The target is the SUF system NifU family Fe-S cluster assembly protein from Magnetococcales, and the binder is a small designed protein of 91 residues.

Target sequence: MKIDRELYEEMILDHNRRPVHYMQIPRDANHHACGFNPLCGDEFTIHLRIEDGVIREAGFEGVGCAVSVASTSMMIESLEGLHMDEAEARFRRMTAFLHGDSAISDEEIQNLGKLQVLGGVLDFPDRIKCANLAWFILHAALKKDDNTVCTE

Starting binder, the first reference: SPLRELIEVLRRKVRENERIVEESEDEHEREEARFEILIFRDHIEQLEEMIETGEISDILLAVIEHALRNDPEAHRRARELIERIREEARQ

Structure prediction before any mutation:
Amino acid sequence: MKIDRELYEEMILDHNRRPVHYMQIPRDANHHACGFNPLCGDEFTIHLRIEDGVIREAGFEGVGCAVSVASTSMMIESLEGLHMDEAEARFRRMTAFLHGDSAISDEEIQNLGKLQVLGGVLDFPDRIKCANLAWFILHAALKKDDNTVCTE
Amino acid sequence: SPLRELIEVLRRKVRENERIVEESEDEHEREEARFEILIFRDHIEQLEEMIETGEISDILLAVIEHALRNDPEAHRRARELIERIREEARQ
């Protein structure tokens, strides 16, 4: 199913105007990771407070292009209340979707819910790494509970 | 005002991308330019809101500076204007 270009563009604008929890670091954050895309200059740090395996709060800081900000904002919005295992599964499903992987089923795409709109980025191949950055940072953050690991 | 000067920097970027949409034979280049126009117009609208309300958004200013990163002349000008905007907001 093709993503409506207007819906994709609306999502990008909305999340750039009001990025979810941008520069709002959870007080007792216990997981974090930093990532950088050298081609675009995008750089974000994602902070999570995880208790009993459940993401209770999430926030991010940094700078980036409109696509990477929107992707990060949408991801952060989707994380609260989610178990770490579900967040990891979502990372895998999202990155497969943004790779244009024909092995991902229509059902798996449907399970992404609102996040499907990020598929509009497939019409802009040079921007796919911008959309993916947040998800790779999430993956790194889920595996570490210490500070200061930058990944690309 | 530095806010209005910053709007004019962004309007120049919009016109630059409008020419690409009209003249480029590369569809990918045209699509990227259309997307850039969409983004820069939204930044202009937000700056106009800042003028009306008098409330400064540091988030928007940082996003604008980053958006101009690959145009050295516009980037340098935007940084200068943003510094003046922040300084005036402290008074």

All the structures described here are computer models, and whether a substitution strengthened, weakened or preserved binding was likewise judged by computation, not by experiment.

## Mutant 1: His66Asn

The first substitution replaced His66, on the binder's third helix, with asparagine. In the reference, the histidine rested against Val63 and Gly64 of the target.

His66Asn was predicted to leave the binder equally good, so the reference did not change. In the model, Asn66 kept its contact with the target's Val63 and made a hydrogen bond to the backbone of Gly64. Nearby, the binder's Arg69 formed a salt bridge with the target's Asp42, while the binder's Glu45 lost its own with the target's Arg17. A small polar side chain can probably replace histidine here because it still finds a polar partner in the target's backbone.

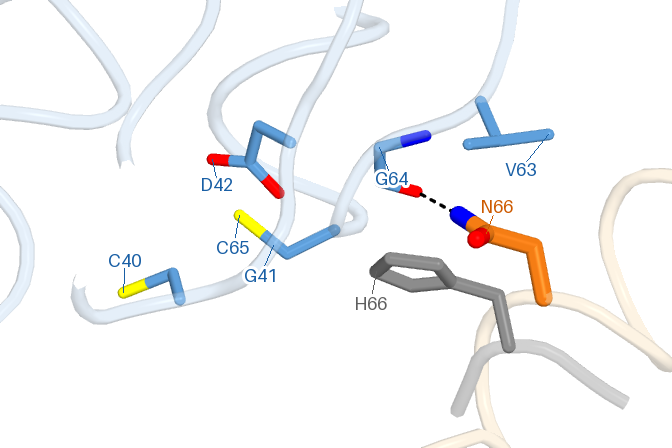
The binder's His66Asn, with the old side chain in gray, the new one in orange and the target's Cys40, Gly41, Asp42, Val63, Gly64 and Cys65 in blue. Throughout, dashed lines are the polar contacts of just the one model drawn; the text goes by what most predictions agree on, which may be fewer bonds.

## Mutant 2: Phe35Trp

Phe35 sits on the binder's second helix, where it lay against four target residues: Ile12, Val67, Phe124 and Arg127. The substitution exchanged one aromatic side chain for a larger one, tryptophan.

Seemingly, the Phe35Trp variant's predicted affinity for the target was much lower than that of the reference, which was therefore retained. Trp35 still met the target's Ile12 and Val67 and gained Tyr8, but it lost both Phe124 and Arg127. The likely reason is size: the bulkier ring system seems not to fit the space that phenylalanine filled.

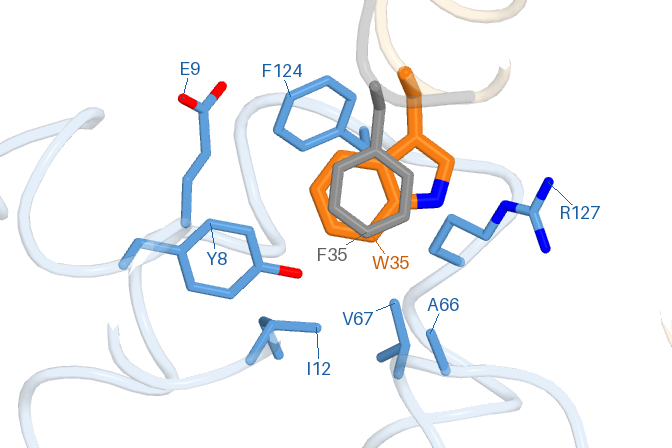
The binder's Phe35Trp, shown with Tyr8, Glu9, Ile12, Ala66, Val67, Phe124 and Arg127 of the target.

## Mutant 3: His66Arg

This mutant returned to position 66, again starting from the original binder. The histidine in contact with the target's Val63 and Gly64 became arginine, which is longer and carries a full positive charge.

With His66Arg, this binder was predicted to grip the target far worse, and the reference stood. Yet the new side chain was not idle in the model. It touched the target's Gly41 and Val63 and made a hydrogen bond to the backbone of Gly41. The contacts alone therefore do not explain the drop. One possibility is that a long, charged side chain is poorly suited to this spot, where the shorter, uncharged asparagine had been tolerated.

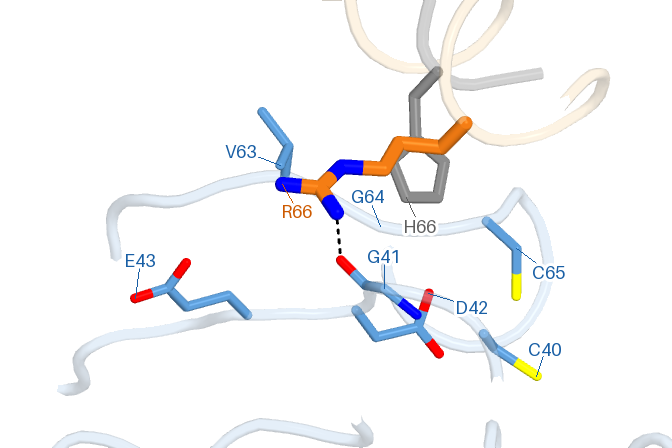
The binder's His66Arg, shown with Cys40, Gly41, Asp42, Glu43, Val63, Gly64 and Cys65 of the target.

## Mutant 4: Glu32Val and Arg69Leu

Two substitutions were made together. Glu32, on the second helix of the binder, formed a salt bridge with the target's Arg127 and became valine. Arg69, on the third helix, had only slight contact with the target's Cys40 and Gly41 and became leucine.

The pair was predicted to leave a much weaker binder, so neither substitution was carried forward. Val32 had only a marginal contact with the target's Phe124, and Leu69 a marginal one with Cys40. The binder's Phe35 also shifted, gaining the target's Glu9 but losing Arg127. Loss of the negative charge opposite Arg127 is a plausible cause, but because the two substitutions came together, the harm cannot be assigned to either.

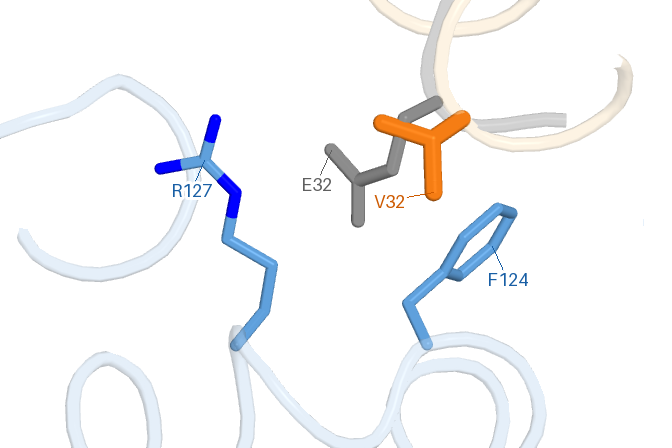
The binder's Glu32Val, shown with Phe124 and Arg127 of the target.

## Mutant 5: Asp58Glu

Asp58 lies on the binder's third helix and had no steady contact with the target. Its replacement, glutamate, has the same charge and a slightly longer side chain.

Seemingly, the Asp58Glu variant's affinity for the target was the same as the reference's, as far as the prediction could tell, and the reference was unchanged. Glu58 made no steady contact either. A conservative substitution at a position that does not engage the target would be expected to matter little.

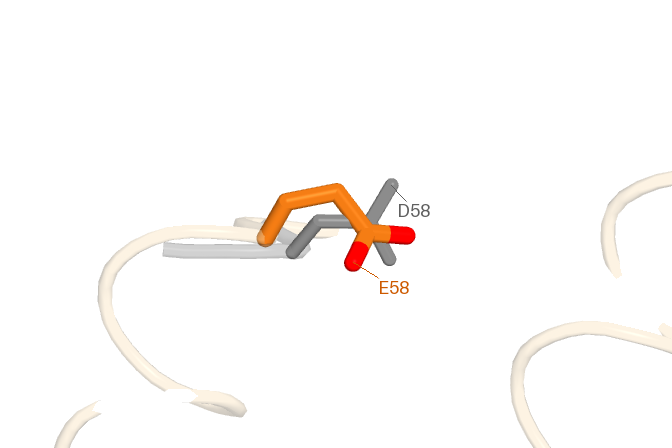
The binder's Asp58Glu, with no target residue close enough to be drawn.

## Mutant 6: Ile59Val

Ile59, also on the third helix, rested against the target's Tyr22. Valine is the same kind of side chain, hydrophobic and branched, but slightly smaller.

With Ile59Val, this binder was predicted to grip the target about the same, and the reference remained in place. Val59 kept the contact with the target's Tyr22, although the binder's His66 lost its contact with Val63. The shorter side chain probably retains enough hydrophobic surface to serve against the tyrosine.

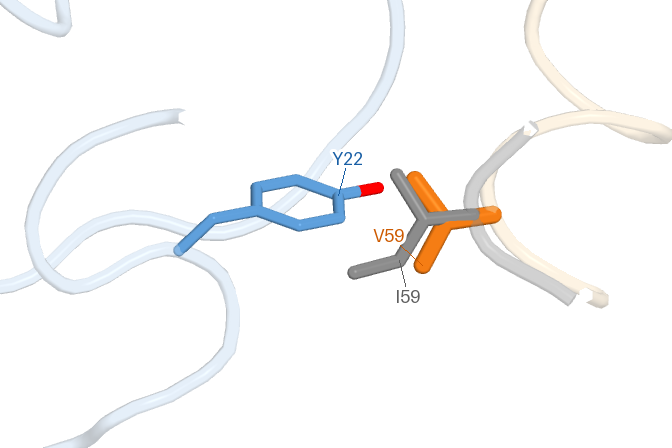
The binder's Ile59Val, shown with Tyr22 of the target.

## Mutant 7: Leu60Gln and Ala62Ile

Two neighbors on the binder's third helix were changed at once. Neither Leu60 nor Ala62 had a steady contact with the target. The first became glutamine, which is polar, and the second isoleucine, which is larger and hydrophobic.

Together, Leu60Gln and Ala62Ile were predicted to leave a much stronger binder, and this double mutant became the new reference. Gln60 made hydrogen bonds to the backbone of the target's Asn16 and Arg17 and lay against Arg17. Ile62 came only lightly against the target's Tyr22, Met23 and Val63, while the binder's Ile59 gained a contact with Pro19. The new hydrogen bonds offer a natural explanation, but the two substitutions were not tested apart, so the credit stays shared.

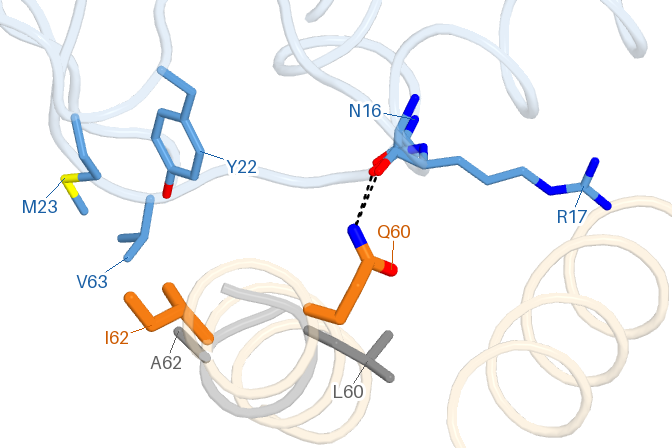
The binder's Leu60Gln and Ala62Ile, shown with Asn16, Arg17, Tyr22, Met23 and Val63 of the target.

## Mutant 8: His28Arg

From here the comparison was with the binder carrying Gln60 and Ile62. His28, on the second helix, had no steady contact with the target and was replaced by arginine.

Seemingly, the His28Arg variant's predicted affinity for the target was the same as that of the reference, which was kept. Arg28 reached the target's Pro125, while the binder's Gln60 lost its side-chain packing against Arg17. The single added contact was apparently too minor to change the prediction.

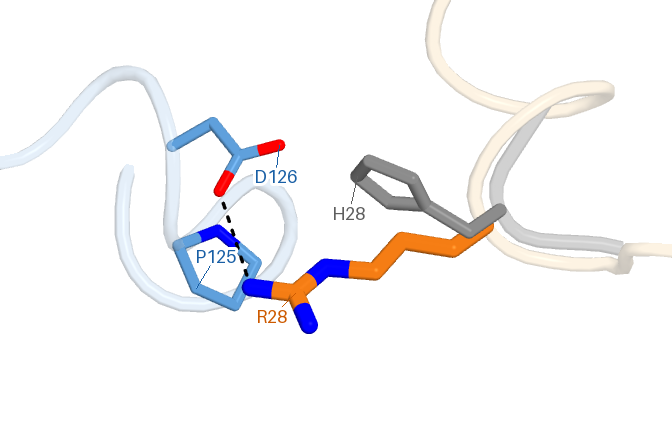
The binder's His28Arg, shown with Pro125 and Asp126 of the target.

## Mutant 9: Val63Phe

Val63 of the binder, on the third helix, made only slight contact with the target's Asn16 and Tyr22. The substitution put a large aromatic side chain, phenylalanine, in its place.

With Val63Phe, this binder was predicted to grip the target better, and the mutant became the reference, now carrying Gln60, Ile62 and Phe63. The new ring lay against the target's Asn16, Pro19, Tyr22 and Val69. There were small costs elsewhere: the binder's Glu32 came close to the target's Asp126, which has the same charge, and Gln60 lost its packing against Arg17. Since this was a single substitution, the gain can be tied to it, and the likely source is the larger hydrophobic surface that phenylalanine offers.

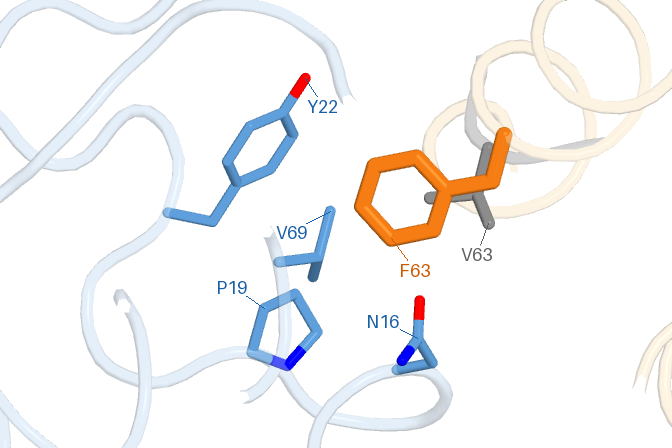
The binder's Val63Phe, shown with Asn16, Pro19, Tyr22 and Val69 of the target.

## Mutant 10: His28Glu

Position 28 was changed again, this time to a negatively charged side chain. In the current reference, His28 only grazed the target's Pro125.

His28Glu was predicted to leave an equally good binder, so the reference did not move. Glu28 had no steady contact with the target, and the binder's Glu32 was no longer close to Asp126. Little was lost, probably because the histidine had contributed little.

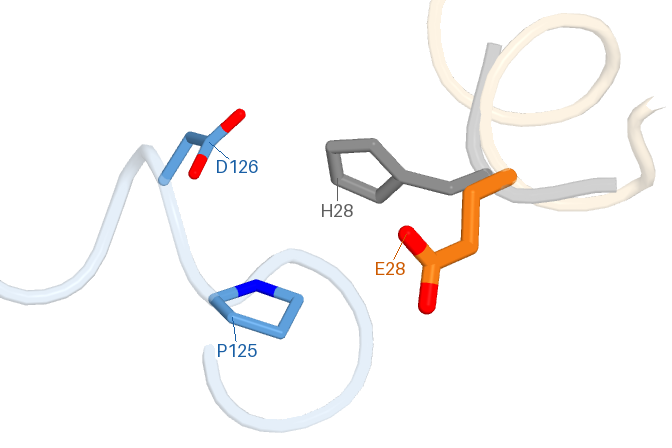
The binder's His28Glu, shown with Pro125 and Asp126 of the target.

## Mutant 11: Glu45Asp

Glu45, on the binder's second helix, formed a salt bridge with the target's Arg17. Aspartate keeps the negative charge on a shorter side chain.

Seemingly, the Glu45Asp variant's affinity was the same as the reference's, again by prediction, and the reference was retained. Asp45 made no steady contact with the target, and the binder's Gln46 also lost its contact with Arg17. The shorter side chain probably fell short of the arginine. The binder's Asp42 also pairs with Arg17, which may be why the loss was tolerated.

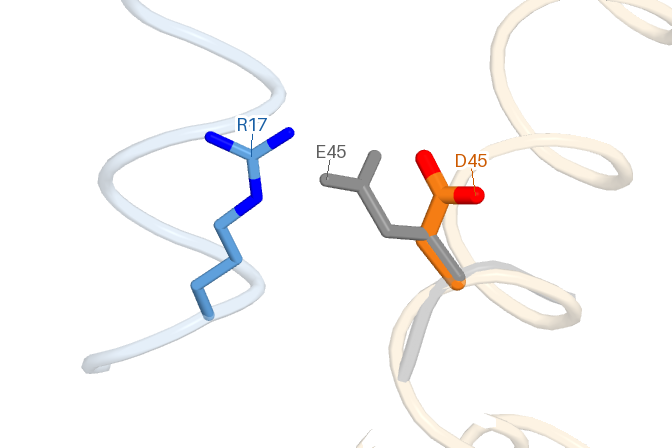
The binder's Glu45Asp, shown with Arg17 of the target.

## Mutant 12: Glu36Gln and His66Phe

This double mutant changed both helices. Glu36, on the second, formed a salt bridge with the target's Arg127 and became glutamine, which is similar in size but uncharged. His66, on the third, lay against the target's Val63 and Gly64 and became phenylalanine.

With Glu36Gln and His66Phe, this binder was predicted to grip the target about the same, and neither substitution was adopted. Gln36 kept only a slight contact with the target's Arg127, and the binder's Phe35 lost that residue too. Phe66, by contrast, touched the target's Gly41, Val63, Gly64 and Cys65. Added hydrophobic contact may have offset the lost charge pair, though this mutant alone cannot show it.

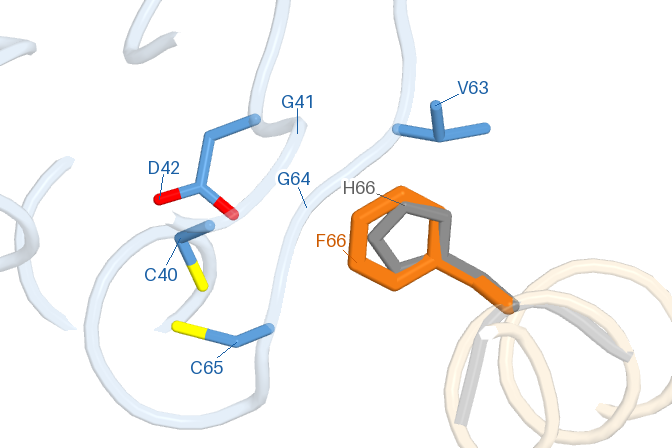
The binder's His66Phe from this double mutant, shown with Cys40, Gly41, Asp42, Val63, Gly64 and Cys65 of the target.

## Mutant 13: Asp42Phe and His66Met

Asp42, on the binder's second helix, touched the target's Leu13 and formed a salt bridge with Arg17. It became phenylalanine, while His66, in contact with the target's Val63 and Gly64, became methionine.

Asp42Phe and His66Met together were predicted to leave the binder as good as before, and the reference stayed as it was. Phe42 lay against the target's Leu13, Asn16 and Arg17, and Met66 kept only Val63. The binder's Glu45 lost its salt bridge with Arg17, and Gln46 its contact there. Hydrophobic contact from Phe42 may have made up for the lost charge pairing, but the separate effects are unknown.

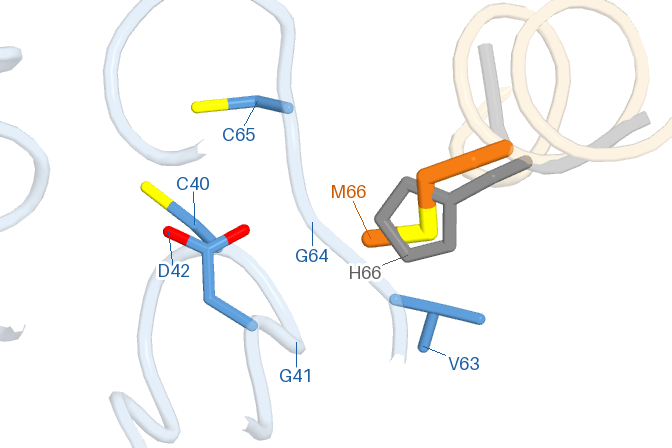
The binder's His66Met from this double mutant, shown with Cys40, Gly41, Asp42, Val63, Gly64 and Cys65 of the target.

## Mutant 14: His66Phe

Here the phenylalanine at position 66 was tested by itself. As before, the histidine it replaced rested against the target's Val63 and Gly64.

Seemingly, the His66Phe variant's predicted affinity for the target was the same as that of the reference, which was kept. Phe66 again touched the target's Gly41, Val63, Gly64 and Cys65. The extra contacts brought no predicted gain, and the model does not show why.

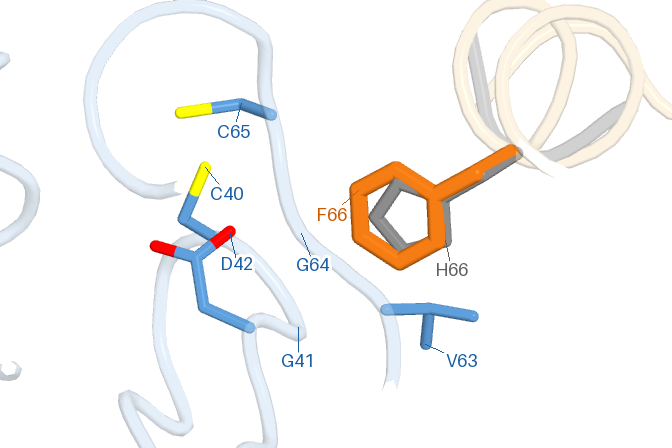
The binder's His66Phe as a single substitution, shown with Cys40, Gly41, Asp42, Val63, Gly64 and Cys65 of the target.

## Mutant 15: Gln60Phe and Phe63Lys

Both substitutions fell on the binder's third helix. Gln60 made hydrogen bonds to the backbone of the target's Asn16 and Arg17 and became phenylalanine. Phe63 lay against the target's Asn16, Pro19, Tyr22 and Val69 and became lysine.

With Gln60Phe and Phe63Lys, this binder was predicted to grip the target far worse, and the reference was unchanged. Phe60 had no steady contact with the target. Lys63 touched Tyr22 and made a hydrogen bond to the backbone of Asn16, but lost the target's Pro19 and Val69. The pair gave up both polar and hydrophobic contacts, a likely cause of the drop, though the share of each substitution is unknown.

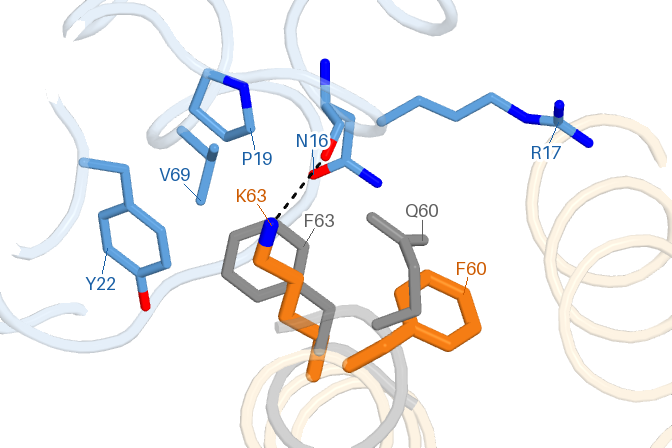
The binder's Gln60Phe and Phe63Lys, shown with Asn16, Arg17, Pro19, Tyr22 and Val69 of the target.

## Mutant 16: His28Arg

Arginine was tried again at position 28, now in the binder that carries Phe63. His28 made only slight contact with the target's Pro125.

His28Arg was predicted to leave an equally good binder, and the reference was retained. Arg28 lay against the target's Pro125 and formed a salt bridge with Asp126. Opposite charges suit each other, but this pair seems to have added too little to register.

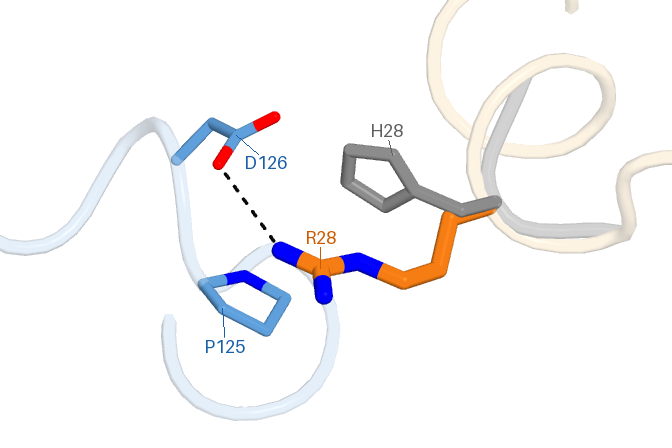
The binder's His28Arg in the later reference, shown with Pro125 and Asp126 of the target.

## The best design and what the target wants

The best design overall was the Val63Phe mutant, which differs from the starting binder by Leu60Gln, Ala62Ile and Val63Phe. It was predicted to bind far better than the start.

Final binder: SPLRELIEVLRRKVRENERIVEESEDEHEREEARFEILIFRDHIEQLEEMIETGEISDIQLIFIEHALRNDPEAHRRARELIERIREEARQ

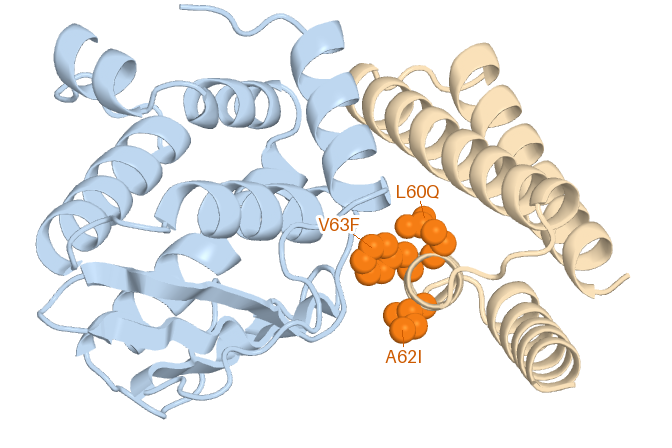
The whole modelled complex, with the target in pale blue, the binder in pale orange and the side chains that differ from the start as orange spheres.

The predictions favor a binder that presents two helices to this target. On the third, position 63 wants a large hydrophobic side chain: phenylalanine, set among the target's Asn16, Pro19, Tyr22 and Val69, gave the one gain that belongs to a single substitution. Glutamine at 60, bonded to the target's backbone, and isoleucine at 62 are favored as a pair. Replacing Gln60 and Phe63 together was costly, but which loss mattered more is unresolved. Position 59 needs a modest hydrophobic side chain against the target's Tyr22, and valine served as well as isoleucine.

On the second helix, position 35 favors phenylalanine, while tryptophan is best avoided. Acidic side chains at 31, 32, 36, 42 and 45 face the target's Arg5, Arg127 and Arg17, a sensible match of charge. They do not all appear essential: shortening Glu45 cost nothing in the predictions, and neither did neutralizing Glu36 or replacing Asp42, each alongside a change at 66. Losing Glu32 together with Arg69 was harmful, so both are safer kept.

Position 66 accepted asparagine and phenylalanine, and methionine in a double mutant, but arginine there should be avoided. Position 28 tolerated either charge without benefit. The broader lesson is that a new contact is not automatically a gain: the predictions rewarded filling the region around the target's Pro19 and Tyr22, not simply adding contacts anywhere.